A binder for this site on a LuxR family regulatory protein from Shinella had to cover a largely helical surface where hydrocarbon side chains lay beside polar and charged groups. Burying hydrocarbon is generally favorable, but a polar group stripped of water needs a new partner. All structures and binding effects described here were inferred by computation, and none was observed experimentally.

The target sequence was: MTSTTQCPLPARLIEIVSLIADGLSAKEIAKRLGISPTTINNYIATAMAITGVHRSTALVATALRKGWIE

The starting nanobody, which served as the first reference, was: QVQLVESGGGLVQAGGSLRLSCTASGYTSDLNLMAWYRQAPGKERELVAAIASDGFIFYADSVKGRFTISRDNTKNTVSLQMDSLKPEDTAVYYCNAARLLRGTYDDESFWGQGTQVTVSS

Folding the sequences together gives this model.
Amino acid sequence: MTSTTQCPLPARLIEIVSLIADGLSAKEIAKRLGISPTTINNYIATAMAITGVHRSTALVATALRKGWIE
Amino acid sequence: QVQLVESGGGLVQAGGSLRLSCTASGYTSDLNLMAWYRQAPGKERELVAAIASDGFIFYADSVKGRFTISRDNTKNTVSLQMDSLKPEDTAVYYCNAARLLRGTYDDESFWGQGTQVTVSS
Repeated sequence: MTSTTQCPLPARLIEIVSLIADGLSAKEIAKRLGISPTTINNYIATAMAITGVHRSTALVATALRKGWIE
Repeated sequence: QVQLVESGGGLVQAGGSLRLSCTASGYTSDLNLMAWYRQAPGKERELVAAIASDGFIFYADSVKGRFTISRDNTKNTVSLQMDSLKPEDTAVYYCNAARLLRGTYDDESFWGQGTQVTVSS
């Protein structure tokens, strides 16, 4: 139908990608969410696998272009 | 660097089960994610399931409830239990491992050579 698809990222990963788009580091995201930086890095790696990208800038750009984040 | 070796593929009837296994060797510290991908003829490679070092798991919608991914960090092994197999699951299955480079969110990833899974009706 349309090229816009349902977001394949679990809600937690959408949240992480949005914070990356706001310019936060893994440490800042970890502090804000009360979880470890290792957990944040694992979430980022998972989001990259799901979307097929290999850089955070591409992850954010994809999410914005697809309308998964604002 | 990191070598990945898959096993467990084969031919199975629809409704059957297979278990894939993959072991990472070499510089295997700090592998954030291990995953299974598959590629059917004429299709793009797709992520099937992924499991992070802390146990976070993702499944593609097409396999939820039928496939189970697991990971042994001490042996650096990832496994995929595939139950209730369908002909549309027929593909080459690839093991993948990834780590995030320090100081950036860019990844470094490694691939196995793939193992064929064929599901007959």

Residues were numbered sequentially along each chain, without an antibody numbering scheme.

The first mutant had arginine in place of Leu33 in CDR1 and tryptophan in place of Tyr105 in CDR3, and its predicted affinity was lower. Arg33 hydrogen-bonded to the backbone of target Ala45 but left Thr46. Trp105 still lay against target Ile20, Ser25, Ala26, Ile44 and Ser56, exchanging a hydrogen bond to the Ala26 backbone for one to Asn41. Neither replacement could be blamed separately.

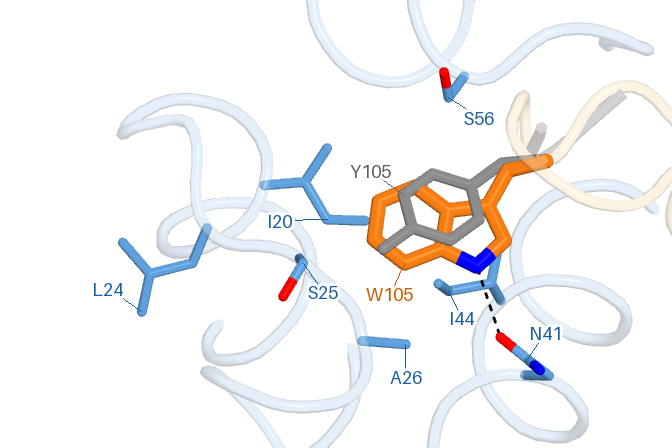
Tryptophan in place of Tyr105 near target Ile20, Ala26, Asn41 and Ile44, with the old side chain gray, the new one orange and target residues blue. In every panel, a dashed line is a polar contact in that particular model; some don't hold up in repeat predictions, and the text doesn't count them.

Tyrosine in place of Phe58, in CDR2, was predicted to be neutral. The ring lost touch with target Pro10 but stayed on Ile50, and the added hydroxyl found no partner on the target. The reference was unchanged.

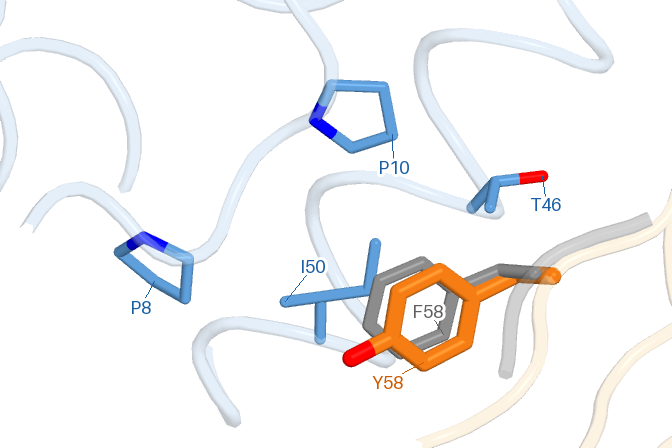
Tyrosine in place of Phe58 near target Pro10 and Ile50.

With glutamine in place of Asp107, in CDR3, predicted affinity held steady. Glutamine preserved the packing against target Met48 and His54 and the hydrogen bonding to His54, suggesting that a negative charge was dispensable here. Aspartate stayed.

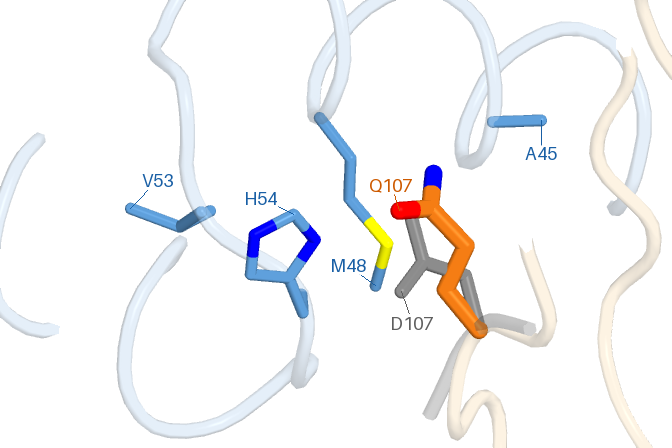
Glutamine in place of Asp107 near target Met48 and His54.

Aspartate in place of Ser109, in CDR3, increased predicted affinity. Serine had made no lasting contact, and aspartate only grazed target His54. Attraction to the positive region around target His54 and Arg55 was possible, but the contacts did not establish a cause. This mutant became the reference.

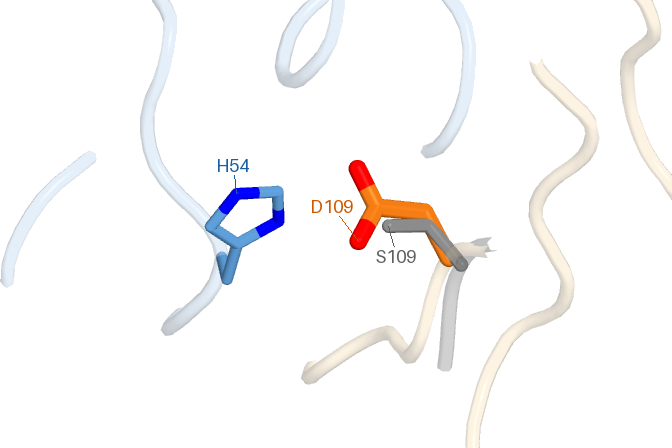
Aspartate in place of Ser109 near target His54.

A mutant with asparagine in place of Phe58 and serine in place of Tyr105 underperformed in silico. Asn58 touched target Ile50 but not Pro10. Ser105 reached only target Ser56, giving up the nonpolar contacts with Ile20 and Ile44 and the backbone hydrogen bonds along Leu24 to Ala26. Removing both rings probably left too much surface uncovered.

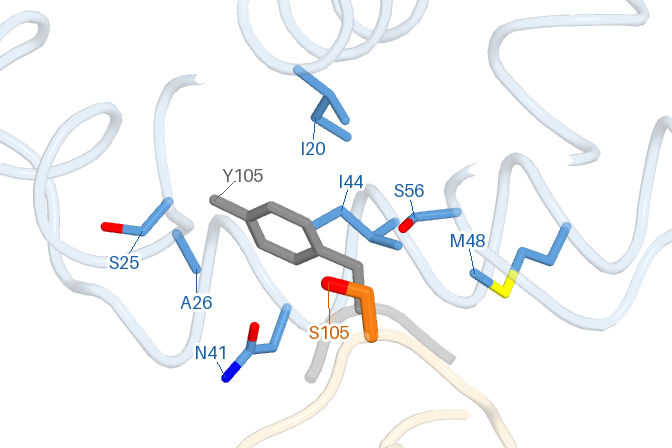
Serine in place of Tyr105 near target Ile20, Ala26, Ile44 and Ser56.

Alanine in place of Asp107 was predicted to be deleterious. The backbone hydrogen bond with target His54 survived, but the side-chain bond and the Met48 contact disappeared, and binder Tyr105 lost some hydrogen bonding too. A new bond from binder Asp109 to His54 apparently did not compensate. Taken with glutamine, this suggested a need for polar reach.

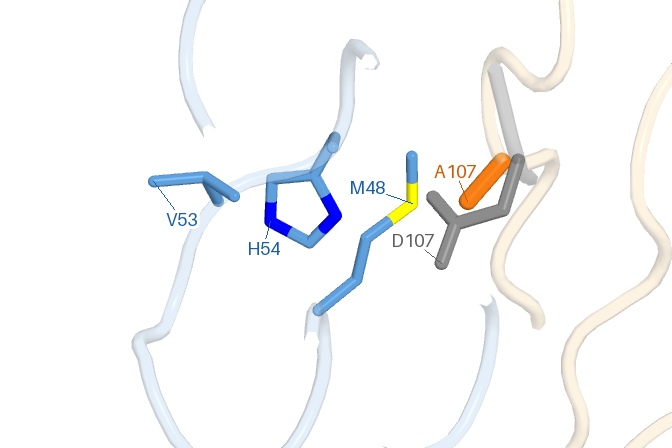
Alanine in place of Asp107 near target Met48 and His54.

Isoleucine in place of Leu100, in CDR3, left predicted affinity about the same and was not retained. Both isomers rested on target Asn41, Ile44 and Ala45, a patch that seemed to accept either branching pattern.

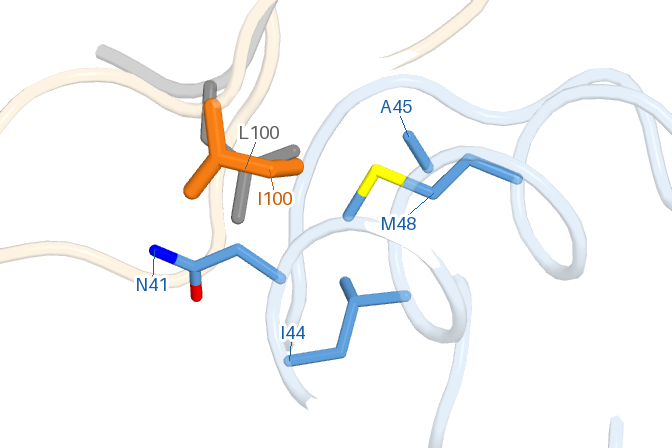
Isoleucine in place of Leu100 near target Asn41, Ile44 and Ala45.

Asparagine in place of Tyr105 performed on a par with the reference in silico. It merely brushed the target around Ala26, Ile44 and Ser56, losing the tyrosine's packing and hydrogen bonds, while binder Asp54 gained a bond to target Thr39. The contacts did not explain this tolerance, which cautioned against considering the ring essential. Tyrosine remained.

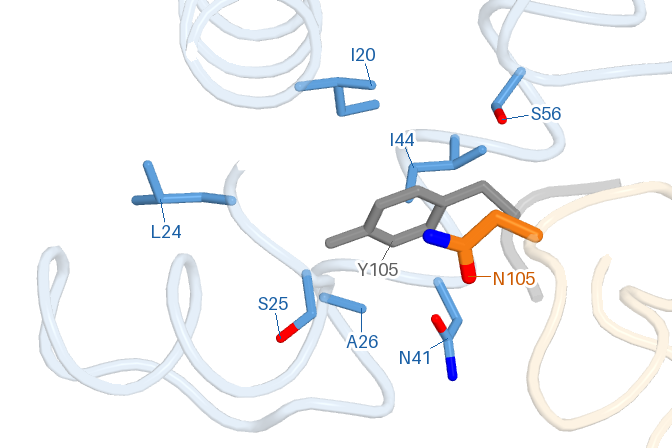
Asparagine in place of Tyr105 near target Ala26, Ile44 and Ser56.

Combining asparagine in place of Leu33, histidine in place of Phe58 and alanine in place of Asp107 sharply decreased predicted affinity. Asn33 only skimmed target Ala45 and Thr46, His58 kept Ile50 without Pro10, and Ala107 again lacked the Met48 contact and the side-chain bond to His54. Weaker nonpolar packing plausibly compounded the alanine's known cost.

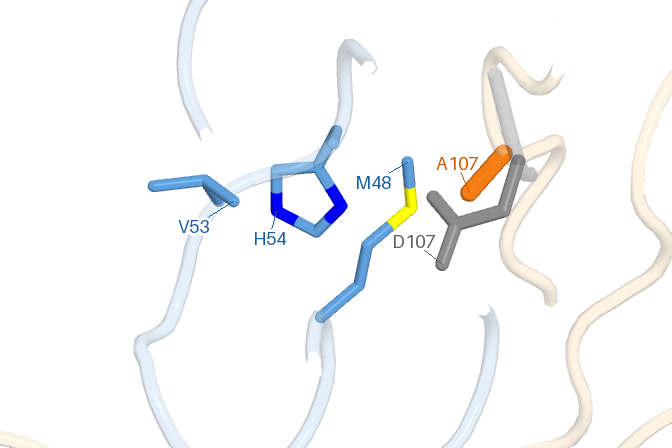
Alanine in place of Asp107, within the triple mutant, near target Met48 and His54.

With tyrosine in place of Phe58, isoleucine in place of Leu100 and methionine in place of Tyr105, the modelled interface improved. Tyr58 and Ile100 made the same contacts as when tried singly. Flexible, nonpolar Met105 covered target Ile20, Ser25, Ala26 and Ile44, and its backbone hydrogen-bonded with that of Ser56. Methionine was never tested alone, so credit belonged to the combination, which became the reference.

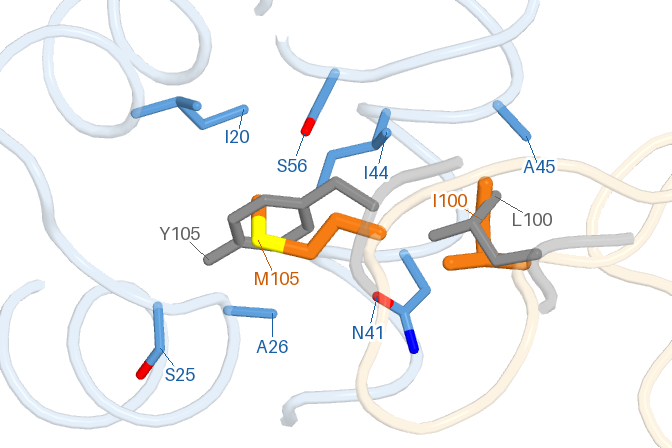
Methionine in place of Tyr105 and isoleucine in place of Leu100 near target Ile20, Ala26, Ile44 and Ala45.

Predicted affinity decreased with aspartate in place of Glu108, in CDR3. Neither residue touched the target steadily, yet binder Ile100 shifted from target Ile44 to Met48, and Met105 left Ile20. Shortening the side chain may have rearranged the loop, at a cost that new hydrogen bonds to target His54 and Ser56 did not repay.

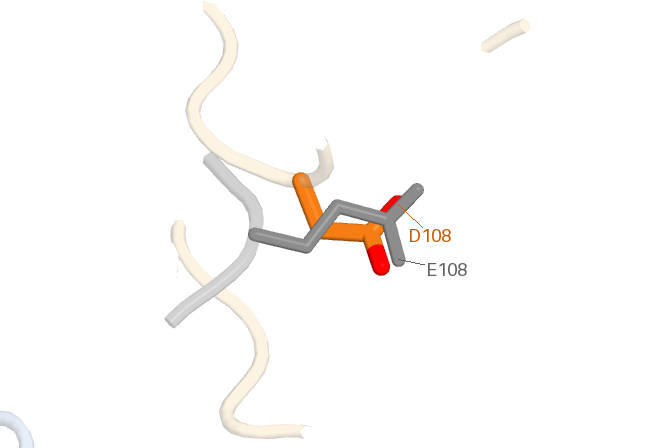
Aspartate in place of Glu108, with no target residue near enough to draw.

Serine in place of Asp54 in CDR2, threonine in place of Tyr58 and serine in place of Met105 gave a far lower predicted affinity. No reliable binding arrangement emerged, so new contacts could not be read. The original residues had engaged target Asn42, Ile50 and the Ile20 patch, respectively, and shrinking them together may have removed too much support.

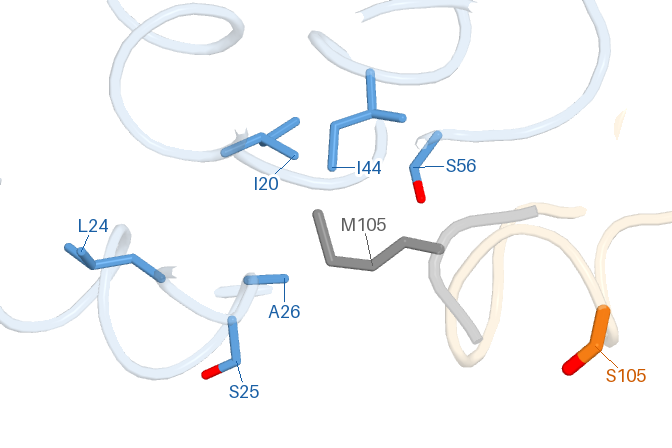
Serine in place of Met105 near target Ile20 and Ile44, with the mutant superimposed on the reference pose.

The mutant carrying asparagine in place of Tyr58 and tyrosine in place of both Ile100 and Asp107 underperformed badly in silico. Asn58 still met target Ile50, but Tyr100 lost Ala45. Tyr107 lay against target Ala45, Met48 and His54 without any hydrogen bonding to His54, suggesting that bulk was a poor substitute for polar pairing.

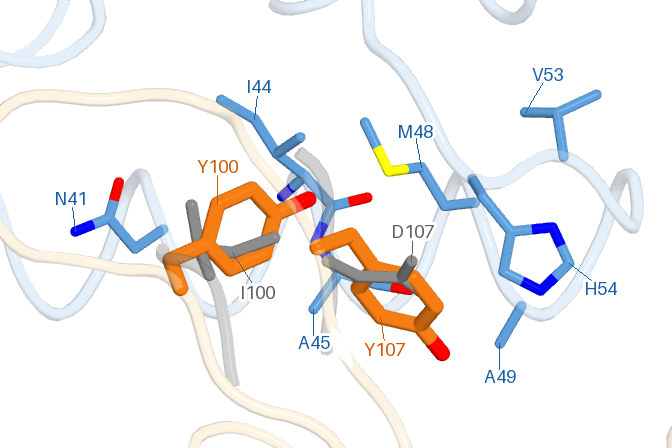
Tyrosine in place of Asp107 and of Ile100 near target Ile44, Ala45, Met48 and His54.

Tyrosine in place of Ser53 in CDR2, with serine in place of Asp106 in CDR3, was predicted to be strongly deleterious. Tyr53 lost the serine's hydrogen bond to target Asn42. Ser106 made no stable contact, whereas aspartate had formed a salt bridge with target Arg55 and a hydrogen bond to the Ser56 backbone. Either loss could have mattered.

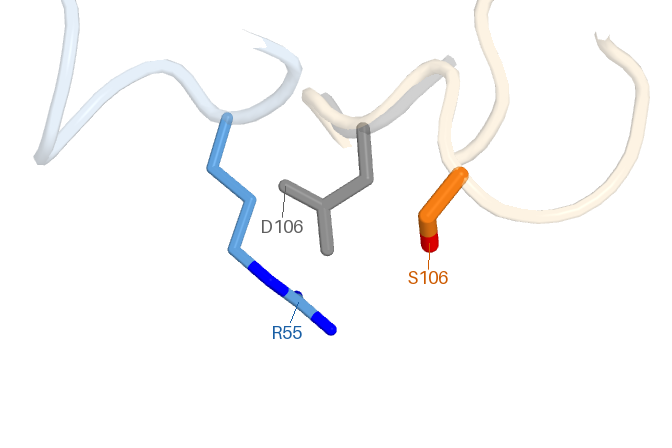
Serine in place of Asp106 near target Arg55, with the old binder superimposed on the new pose.

Predicted affinity decreased steeply with alanine in place of Asp54, leucine in place of Phe56 and arginine in place of Tyr58, all in CDR2. The complex was too uncertain to interpret. Alanine could not supply the side-chain bond to target Asn42, and the departing rings had covered a largely nonpolar stretch including target Pro10, Leu13, Tyr43 and Ile50.

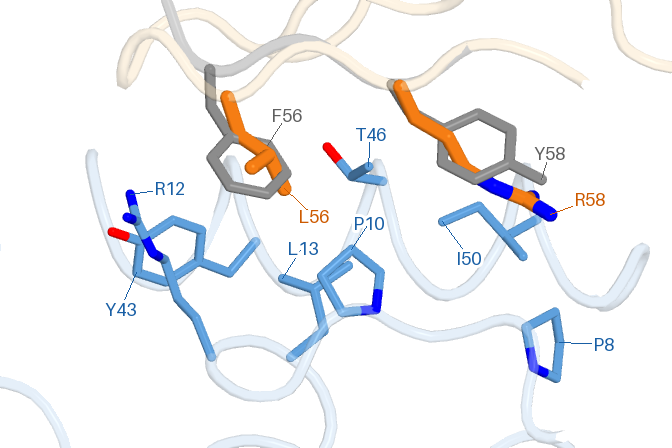
Leucine in place of Phe56 and arginine in place of Tyr58 near target Pro10, Leu13, Tyr43 and Ile50, superimposed on the reference pose.

Given threonine in place of Asn32 in CDR1 and glutamine in place of Asp106, the modelled interface deteriorated greatly. Thr32 touched target Asn42 without hydrogen-bonding to it. Gln106 abandoned target Arg55 and Ser56 for a backbone bond with His54, while binder Ile100 and Met105 lost packing. Both polar anchoring and loop placement seemed to suffer.

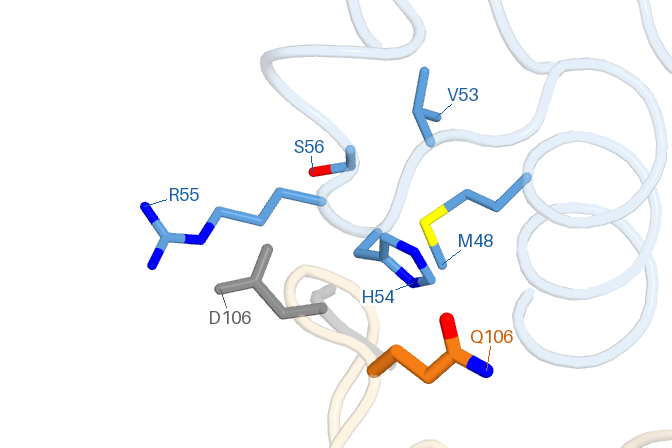
Glutamine in place of Asp106 near target His54, Arg55 and Ser56.

Proline in place of Asp54, glycine in place of Met105 and glutamate in place of Asp109 produced a much lower predicted affinity, with no trustworthy pose. Proline could not mimic aspartate's bond to target Asn42, and glycine offered no side chain to Ile20 or Ile44. Both might also have altered loop shape; the glutamate's contribution was unknown.

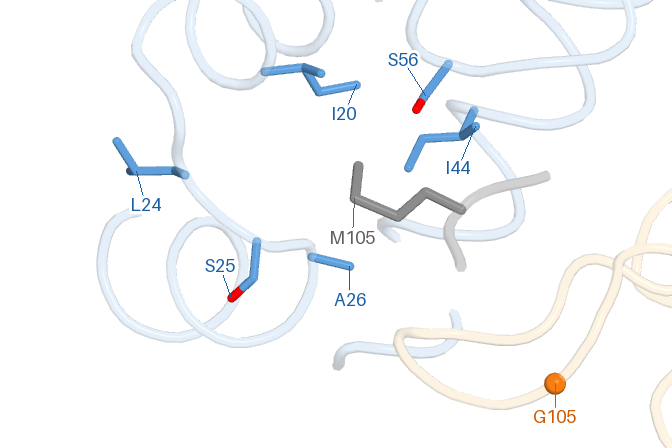
Glycine in place of Met105 near target Ile20 and Ile44, with the mutant superimposed on the reference pose.

A mutant with valine in place of Leu33 and tyrosine in place of Phe56 outperformed the reference in silico. Val33 maintained contact with target Ala45 and Thr46, while Tyr56 kept Leu13, Tyr43 and Thr46 but left Pro10 and Arg12. Binder framework residue Tyr37 gained a hydrogen bond to the target Ala49 backbone, perhaps reflecting closer seating. The pair was carried forward together.

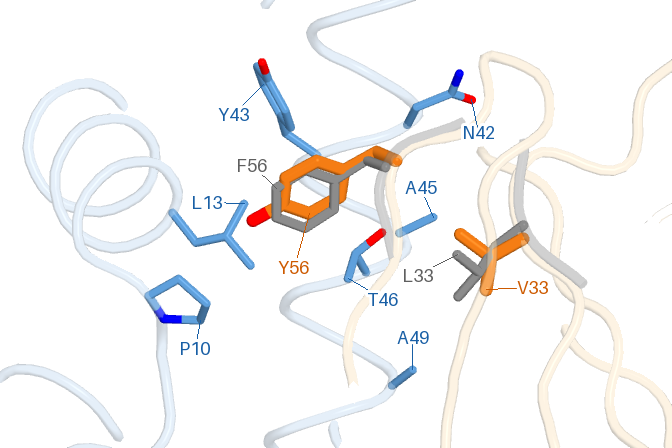
Tyrosine in place of Phe56 and valine in place of Leu33 near target Leu13, Tyr43, Ala45 and Thr46.

With threonine in place of Ser53, phenylalanine in place of Tyr56 and leucine in place of Asp106, predicted affinity was far lower. Thr53 and Phe56 preserved their predecessors' contacts. Leu106, however, moved from target Arg55 and Ser56 to Met48 and His54, making it the likeliest cause, though it was not tested separately.

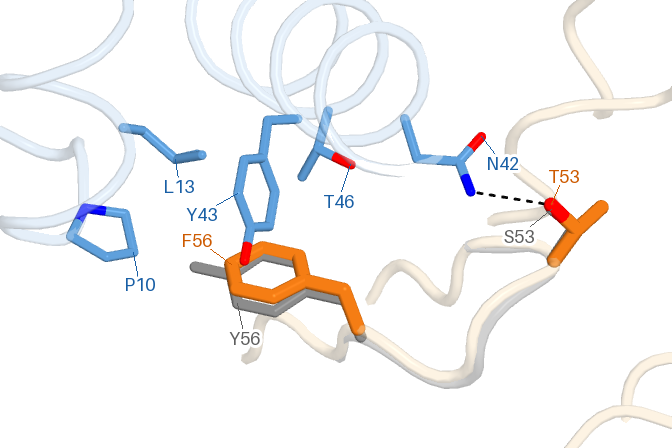
Phenylalanine in place of Tyr56 and threonine in place of Ser53 near target Leu13, Asn42 and Tyr43.

The best design overall carried Val33, Tyr56, Tyr58, Ile100, Met105 and Asp109. Its interface was modelled with confidence, and its predicted affinity was far higher than that of the starting nanobody.

Its sequence was: QVQLVESGGGLVQAGGSLRLSCTASGYTSDLNVMAWYRQAPGKERELVAAIASDGYIYYADSVKGRFTISRDNTKNTVSLQMDSLKPEDTAVYYCNAARILRGTMDDEDFWGQGTQVTVSS

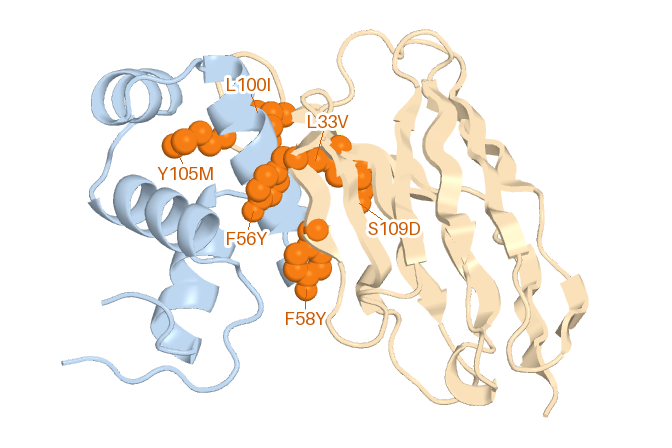
The whole final complex, with the target pale blue, the binder pale orange and side chains that differed from the start as orange spheres.

The predictions favored nonpolar cover framed by specific polar contacts. On the binder, this meant compact aliphatic residues at 33 and 100 over target Ala45 and its neighbors, aromatic rings at 56 and 58 against target Leu13, Tyr43 and Ile50, and framework Leu47 against target Ala49 and Ile50. Methionine at 105 suited the target's Ile20 and Ile44 patch in combination, although asparagine was tolerated.

The favored polar arrangement placed binder Asn32, Ser53 and Asp54 around target Asn42, Asp106 beside target Arg55 and Ser56, and aspartate or glutamine at 107 against target His54. Binder Glu108 and Asp109 were preferred despite little direct contact. The predictions argued against alanine at 107, aspartate at 108 and stripping several large side chains at once. Every mutant lacking Asp54 or Asp106 also fared far worse in silico, always alongside other replacements, so keeping both was the safer choice.